The starting design is a nanobody that lies against a largely helical face of a transcriptional activator from Actinocrispum wychmicini, using all three binding loops (CDRs) and some of its framework.

Target sequence: MPAEFKVLGTFEVCVDGRLVDLGQVRQRSVLVVLAIDAERVVTVEQLVDRVWGERPPASARSTLYSYLSRLRRVLAGCGHAGIVRRAGGYVLTGDPLAVDLHRYRHLVTQARAAQNDAQALSLYEQARALWRGEAFAGIDTFWINRVRDAPGCSQAGRRTPSH

Starting nanobody: QVQLQESGGGLVQPGGSLRLSCAASGSPISRYIMGWYRQAPGKQRELVAAIYFSGSTEYADSVKGRFTISRDNAKNTVYLQMNSLKPEDTAVYYCTALDVFSVKLYWGQGTQVTVSS

A model of the two together, with the target as the first chain:
Amino acid sequence: MPAEFKVLGTFEVCVDGRLVDLGQVRQRSVLVVLAIDAERVVTVEQLVDRVWGERPPASARSTLYSYLSRLRRVLAGCGHAGIVRRAGGYVLTGDPLAVDLHRYRHLVTQARAAQNDAQALSLYEQARALWRGEAFAGIDTFWINRVRDAPGCSQAGRRTPSH
Amino acid sequence: QVQLQESGGGLVQPGGSLRLSCAASGSPISRYIMGWYRQAPGKQRELVAAIYFSGSTEYADSVKGRFTISRDNAKNTVYLQMNSLKPEDTAVYYCTALDVFSVKLYWGQGTQVTVSS
């Protein structure tokens, strides 16, 4: 059965209705970073920066590889999602709409394009229902906090210097 | 961008009523899907009520028929009228604004509602 990645609240991964044990908070943060950019390569340098920020420990890369190995094993039982190594980085593979953030964006886009109020209302109801609390709740890294606080263009570069 | 300030919480007897207010500043509430969430001790935040762009409303099953969400765009304020209150309604109540142009749910600081004899 496909995994569901729930980032619009406390981070959860569900398979067949059961919560998956994702380990400690820093390990969970690796998977959140990959889920935000599902189906796109996140380089090792980006992963280190996004999970540890400005001053990663000397062991950050080896720790990251250990987290990725454990997360890959966790996801191996899930069927249609996985972590795959690609050109200098890693990618969360599978249906991006299995991530509630991407489903939310999809539903909102559809709602704004809706031709009648009943259709728009239904789509906005589905989009709102994906939110269980503060986005990425329980994960407090520099990058995650910036994504949470960004004014709506989190994927685009800012005109002001980034952190 | 939008700042949310709740008021109107307090202690009330079972069967009583309270009206919560959420004053918004920095942005018009008409831009957002406005709502109320609540969090009881040891529990996760849960949706209580939402009001959509059309004015249509949504309620948690546990509060249907007892709670009413409304808004006044001219005063930039959202309300939650809570009637027939039960001890199970005891929680911190948060006003929320969902910005559909971004991935951002704005939260107020919360107001305590306590239903007790």

Every structure and binding effect described here is a computer prediction, not a measurement. Residues are numbered sequentially along each chain, without an antibody numbering scheme.

The target's Arg128 is surrounded by the binder's Tyr37, Leu47, Tyr52, Glu58 and Leu98. Nearby, the target's Tyr124 meets the binder's Ile33, Tyr52, Phe53 and Val100. CDR3 also extends over the target's Tyr104, Trp131 and Asp149. Each design below is made from, and compared with, the best so far, called the reference. At first this is the starting design.

Problem: What happens when E58S in CDR2 is combined with F101L in CDR3?

Solution: The pair is predicted to diminish binding sharply. In the reference, Glu58 forms a salt bridge with the target's Arg128, and Phe101 rests against the target's Arg112. Serine has no charge and leucine no aromatic ring, and the design finds no reliable pose. Either loss could be responsible.

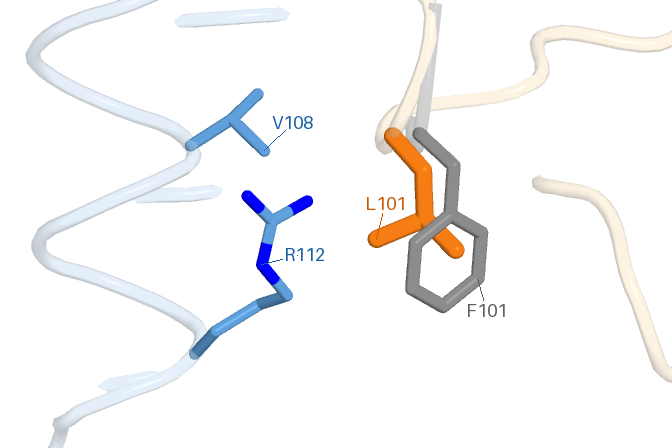
F101L overlaid on the reference pose near the target's Val108 and Arg112, with the old side chain gray, the new one orange and target residues blue. The close-ups each come from a single predicted structure, whose polar contacts are dashed; the description keeps to bonds found in a majority of the models.

Problem: How does E58K fare on its own?

Solution: It is expected to hurt binding badly. Lysine puts a positive charge where glutamate paired with the target's positive Arg128, and no dependable pose emerges. Trading attraction for repulsion is the likely cause.

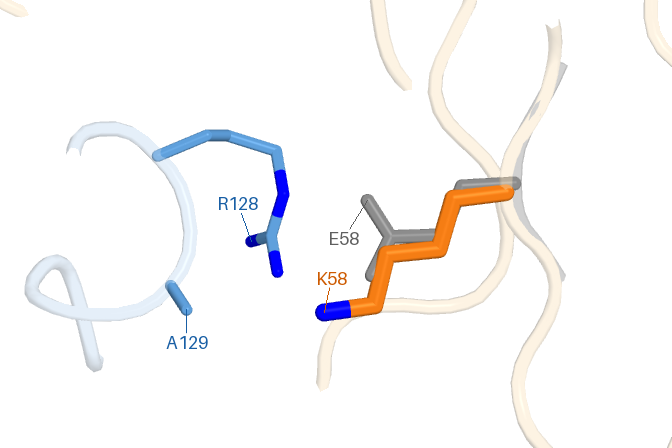
E58K overlaid on the reference pose, beside the target's Arg128 and Ala129.

Problem: What does Y52F, which removes a hydroxyl group from CDR2, do?

Solution: This substitution is predicted to diminish binding greatly. Tyr52 lies against the target's Leu121, Tyr124, Glu125 and Arg128, and hydrogen-bonds to Arg128. Phenylalanine keeps the ring, yet the binder can no longer be placed with confidence, which suggests that the hydroxyl matters in this partly charged pocket.

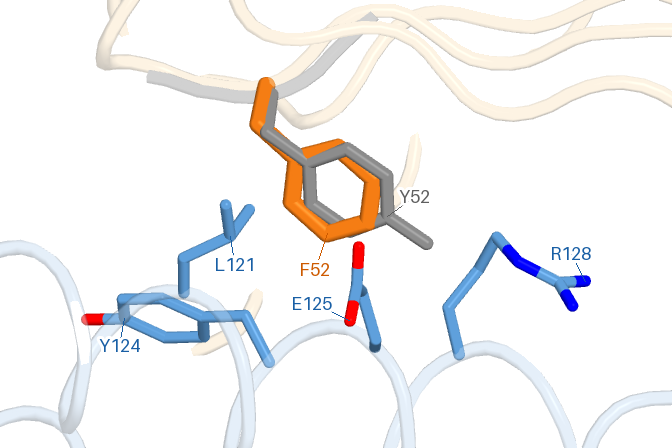
Y52F overlaid on the reference pose, among the target's Leu121, Tyr124, Glu125 and Arg128.

Problem: What follows from A50G, also in CDR2?

Solution: Binding is expected to be hurt severely. Ala50 only grazes the target's Arg128, so its contact does little to explain why the pose becomes uncertain. Glycine may loosen the backbone that leads to Tyr52.

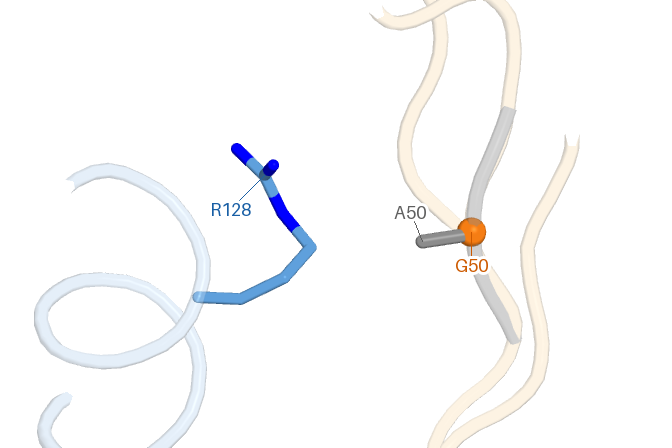
A50G overlaid on the reference pose, near the target's Arg128.

Problem: How does the interface respond to V100I in CDR3?

Solution: The substitution is predicted to diminish binding steeply. Val100 nestles against the target's Val108 and Tyr124. Isoleucine is similarly hydrophobic and just one carbon larger, but gives no trustworthy pose. The site may be closely fitted to valine.

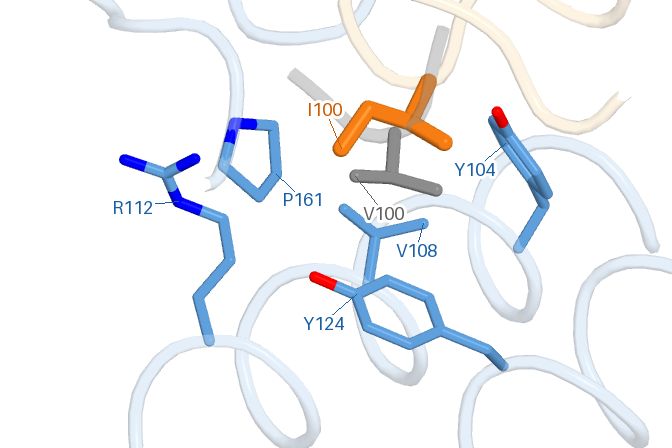
V100I with the target's Tyr104, Val108, Arg112, Tyr124 and Pro161.

Problem: What is the effect of S56Y in CDR2?

Solution: It is expected to hurt binding a great deal. The small Ser56 sits against the target's Leu121. An aromatic ring could in principle cover more of that leucine, but this design has no well-defined pose, perhaps because there is too little room.

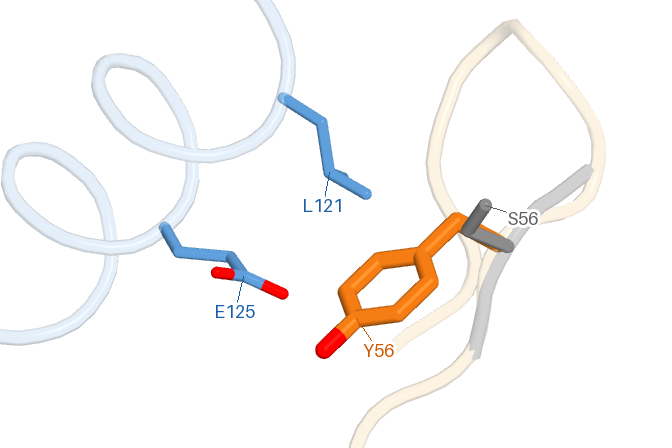
S56Y overlaid on the reference pose, next to the target's Leu121 and Glu125.

Problem: What if S56V accompanies E58K?

Solution: Together they are predicted to diminish binding heavily. Valine replaces the serine beside the target's Leu121, lysine removes the salt bridge to Arg128, and the pose is again unreliable. E58K does this alone, so we learn little about valine except that it offers no rescue.

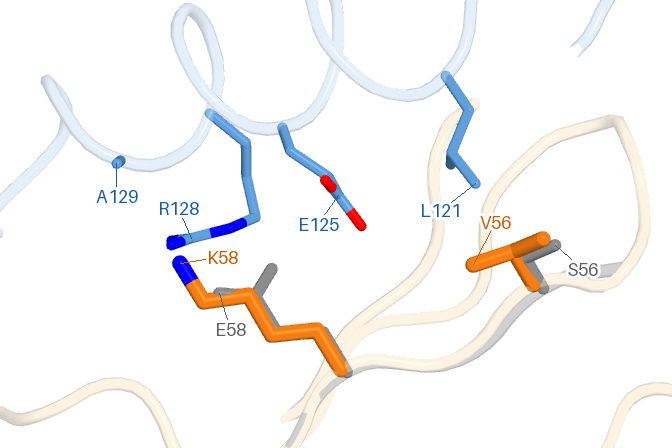
S56V and E58K overlaid on the reference pose, with the target's Leu121, Glu125, Arg128 and Ala129.

Problem: What comes of F101R in CDR3?

Solution: F101R is predicted to boost binding, and this design becomes the reference. Like the phenylalanine before it, Arg101 lies against the target's Arg112, although it now brings two positive charges close together. Arginines can stack their flat ends when water screens the charges, but the contacts do not really account for the gain.

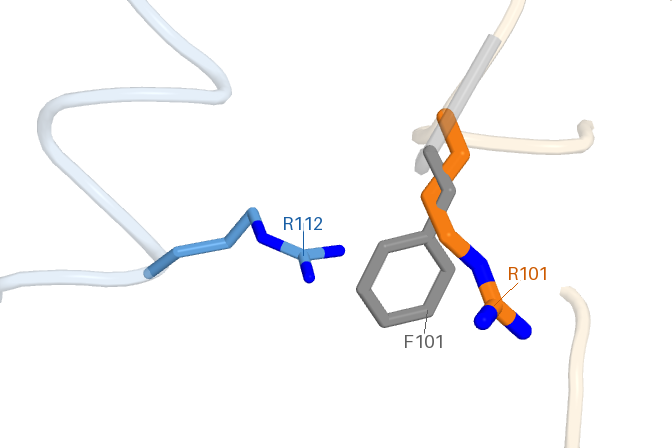
F101R beside the target's Arg112.

Problem: How do S54L in CDR2 and V100P in CDR3 perform together?

Solution: They are expected to hurt binding drastically. Ser54 just brushes the target's Leu121, while Val100 fits against Val108 and Tyr124. Leucine adds bulk, proline constrains the loop backbone, and no convincing pose remains. The two effects cannot be separated.

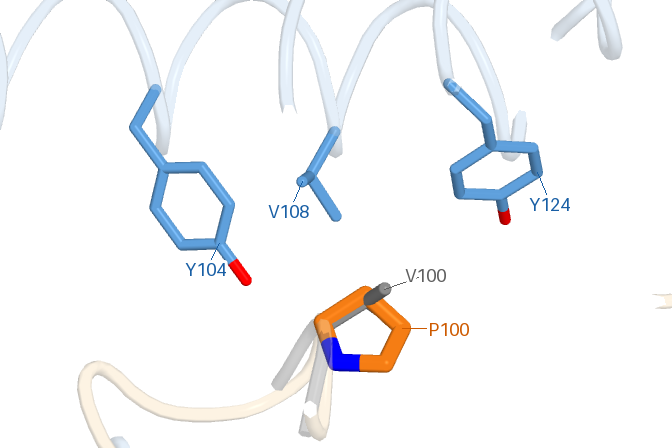
V100P with the target's Tyr104, Val108 and Tyr124.

Problem: What happens with two aromatic substitutions, E58W and V100F?

Solution: This design is predicted to diminish binding. The nanobody adopts a different pose, giving up the salt bridge from position 58 to the target's Arg128 and the fit of position 100 against Val108 and Tyr124. Trp58 now skims the target's Gln119, and Phe100 meets its Pro96 and His102. The original site probably cannot accommodate one or both rings.

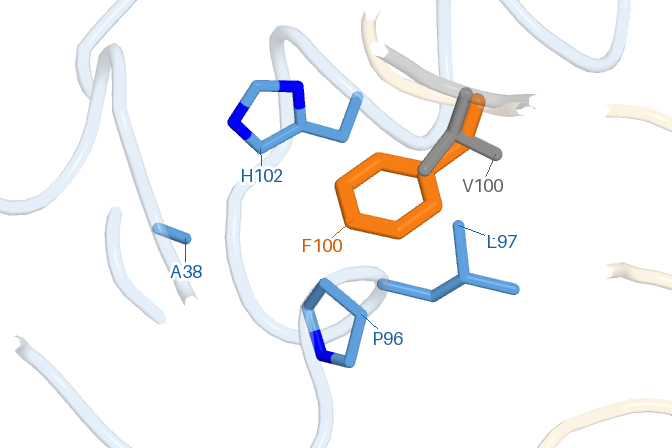
V100F, with the old binder overlaid on the new pose, near the target's Ala38, Pro96, Leu97 and His102.

Problem: What does I33V in CDR1 do?

Solution: A large drop in binding is predicted. Ile33 leans on the target's Tyr124, and with valine, one carbon shorter, the pose is in doubt. The extra reach of isoleucine may be needed to fill the space beside that ring.

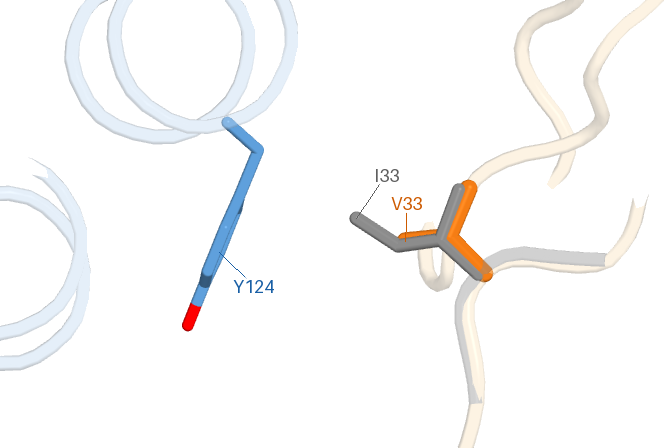
I33V overlaid on the reference pose, beside the target's Tyr124.

Problem: And if I33V is joined by V103L in CDR3?

Solution: The combination is expected to hurt binding, though less severely than I33V alone. In the reference, Ile33 touches the target's Tyr124, and Val103 touches its Leu101 and Trp131. Here the binder settles differently, with Val33 against the target's His106 and Leu103 against its Arg105. Leucine therefore does not restore the original fit.

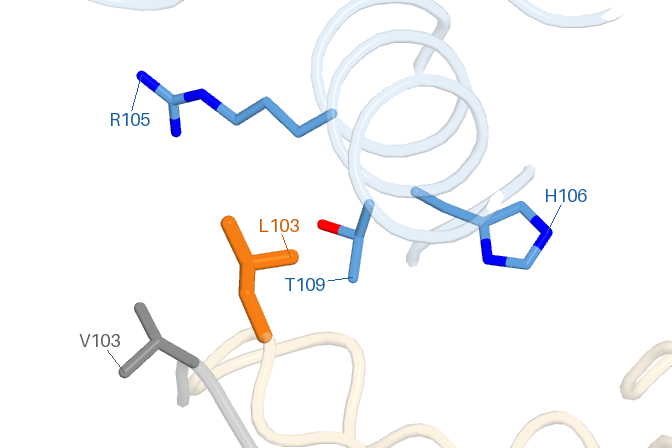
V103L, with the old binder overlaid on the new pose, near the target's Arg105, His106 and Thr109.

Problem: How does Y52R fare in CDR2?

Solution: It is predicted to diminish binding strongly, leaving no credible pose. Arginine might pair with the target's Glu125, but it would also bring positive charge toward Arg128 and remove the ring that lies against Leu121 and Tyr124. Together with Y52F, this suggests that the site needs both the ring and the hydroxyl of tyrosine.

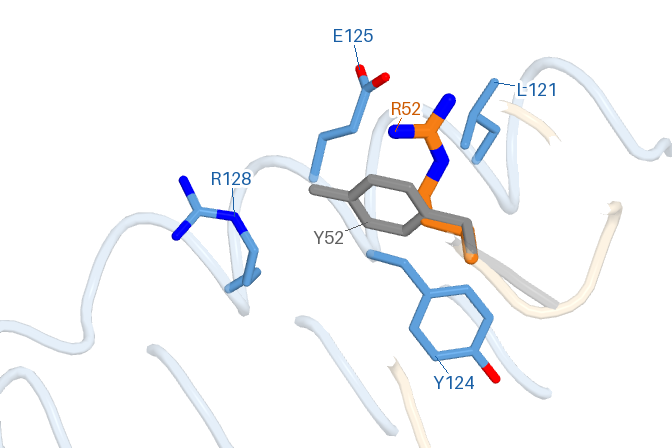
Y52R overlaid on the reference pose, among the target's Leu121, Tyr124, Glu125 and Arg128.

Problem: What results from F53Y in CDR2 together with R101F in CDR3?

Solution: Binding is expected to be hurt badly. Phe53 rests on the target's Tyr124 and Arg101 on its Arg112, and after the changes the binder has no secure placement. R101F simply restores the starting residue, so this is the starting design plus F53Y. That points to the added hydroxyl as the cause of the lost pose, possibly through crowding near Tyr124.

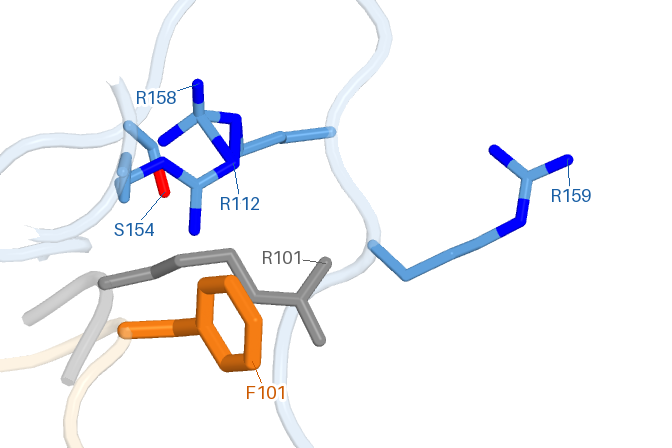
R101F with the target's Arg112, Ser154, Arg158 and Arg159.

Problem: What is the effect of K104R, which keeps a positive charge in CDR3?

Solution: This substitution is predicted to boost binding greatly, and the design becomes the reference. In the previous reference, Lys104 pairs with the target's Glu134. Arg104 instead forms a salt bridge with Asp149 and lies along the target's Arg148 despite their like charges. The binder's Ser102 also gains contact with Asp149, and its Val103 gains a backbone-to-backbone hydrogen bond with Arg148. Arginine's broad, flat end may help seat this whole stretch of the loop.

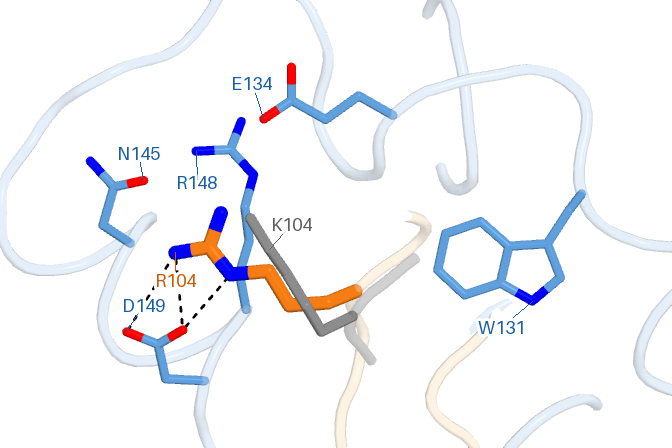
K104R with the target's Trp131, Glu134, Asn145, Arg148 and Asp149.

Problem: What do S56G in CDR2 and S102R in CDR3 do together?

Solution: They are expected to help binding, and both are carried into the new reference. Arg102 keeps serine's backbone hydrogen bond to the target's Tyr104 and its contact with Asp149, and adds a salt bridge to that aspartate. Gly56 makes only glancing contact with the target's Leu121, where serine sat more snugly. Elsewhere, the binder's Ser54 reaches the target's Asp117, while its Trp107 leaves Gly133. The salt bridge is a plausible contributor, but neither substitution is tested alone.

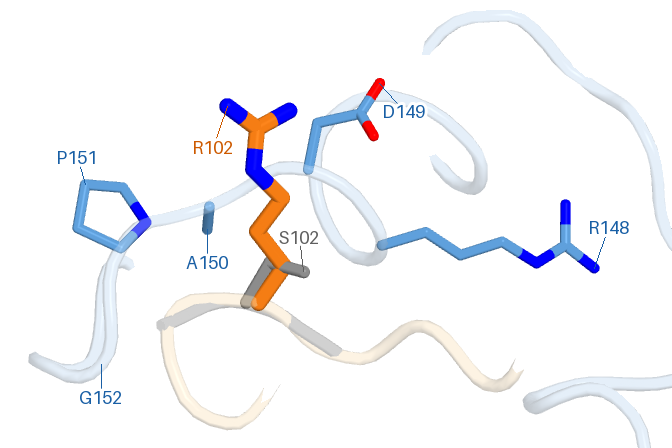
S102R with the target's Arg148, Asp149, Ala150, Pro151 and Gly152.

The best design overall carries S56G, F101R, S102R and K104R. It has a confidently modelled interface and is predicted to bind far better than the starting design.

Final nanobody: QVQLQESGGGLVQPGGSLRLSCAASGSPISRYIMGWYRQAPGKQRELVAAIYFSGGTEYADSVKGRFTISRDNAKNTVYLQMNSLKPEDTAVYYCTALDVRRVRLYWGQGTQVTVSS

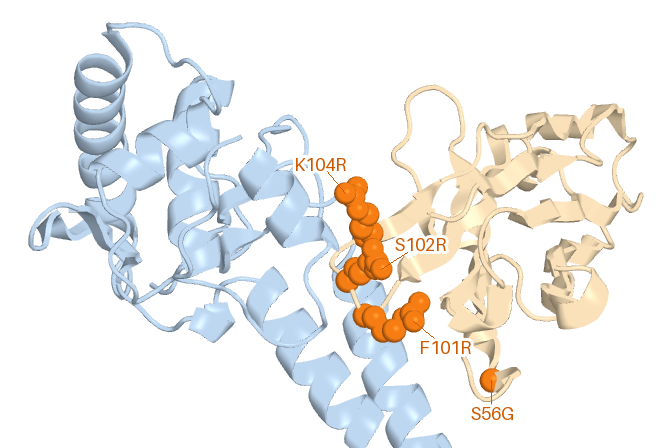
The final complex, with the target pale blue, the binder pale orange and the side chains that differ from the start as orange spheres.

For this target, the predictions favor preserving a close fit around its Arg128 and Tyr124. Facing Arg128, the binder does best with a negative glutamate at 58, a hydrogen-bonding tyrosine at 52 and alanine at 50. Around Tyr124, the preferred side chains are hydrophobic and precisely sized: Ile33, Phe53 and Val100. The binder's Leu98, Val103 and Leu105 cover the target's Trp131, and its Tyr37 and Leu47 flank Arg128, though none of these is varied alone.

The predicted gains center on CDR3. Arginine at 104, facing the target's Arg148 and Asp149, gives the largest. Arginine at 101 is also favored, for unclear reasons, as is arginine at 102 in the company of glycine at 56.

The predictions argue against positive charge at binder positions 52 and 58, a bulky ring at 56, and even one-atom changes at 33, 50, 52, 53 and 100. Nearby like charges alone are no reason to reject a design, since the favored arginines at 101 and 104 both sit beside target arginines.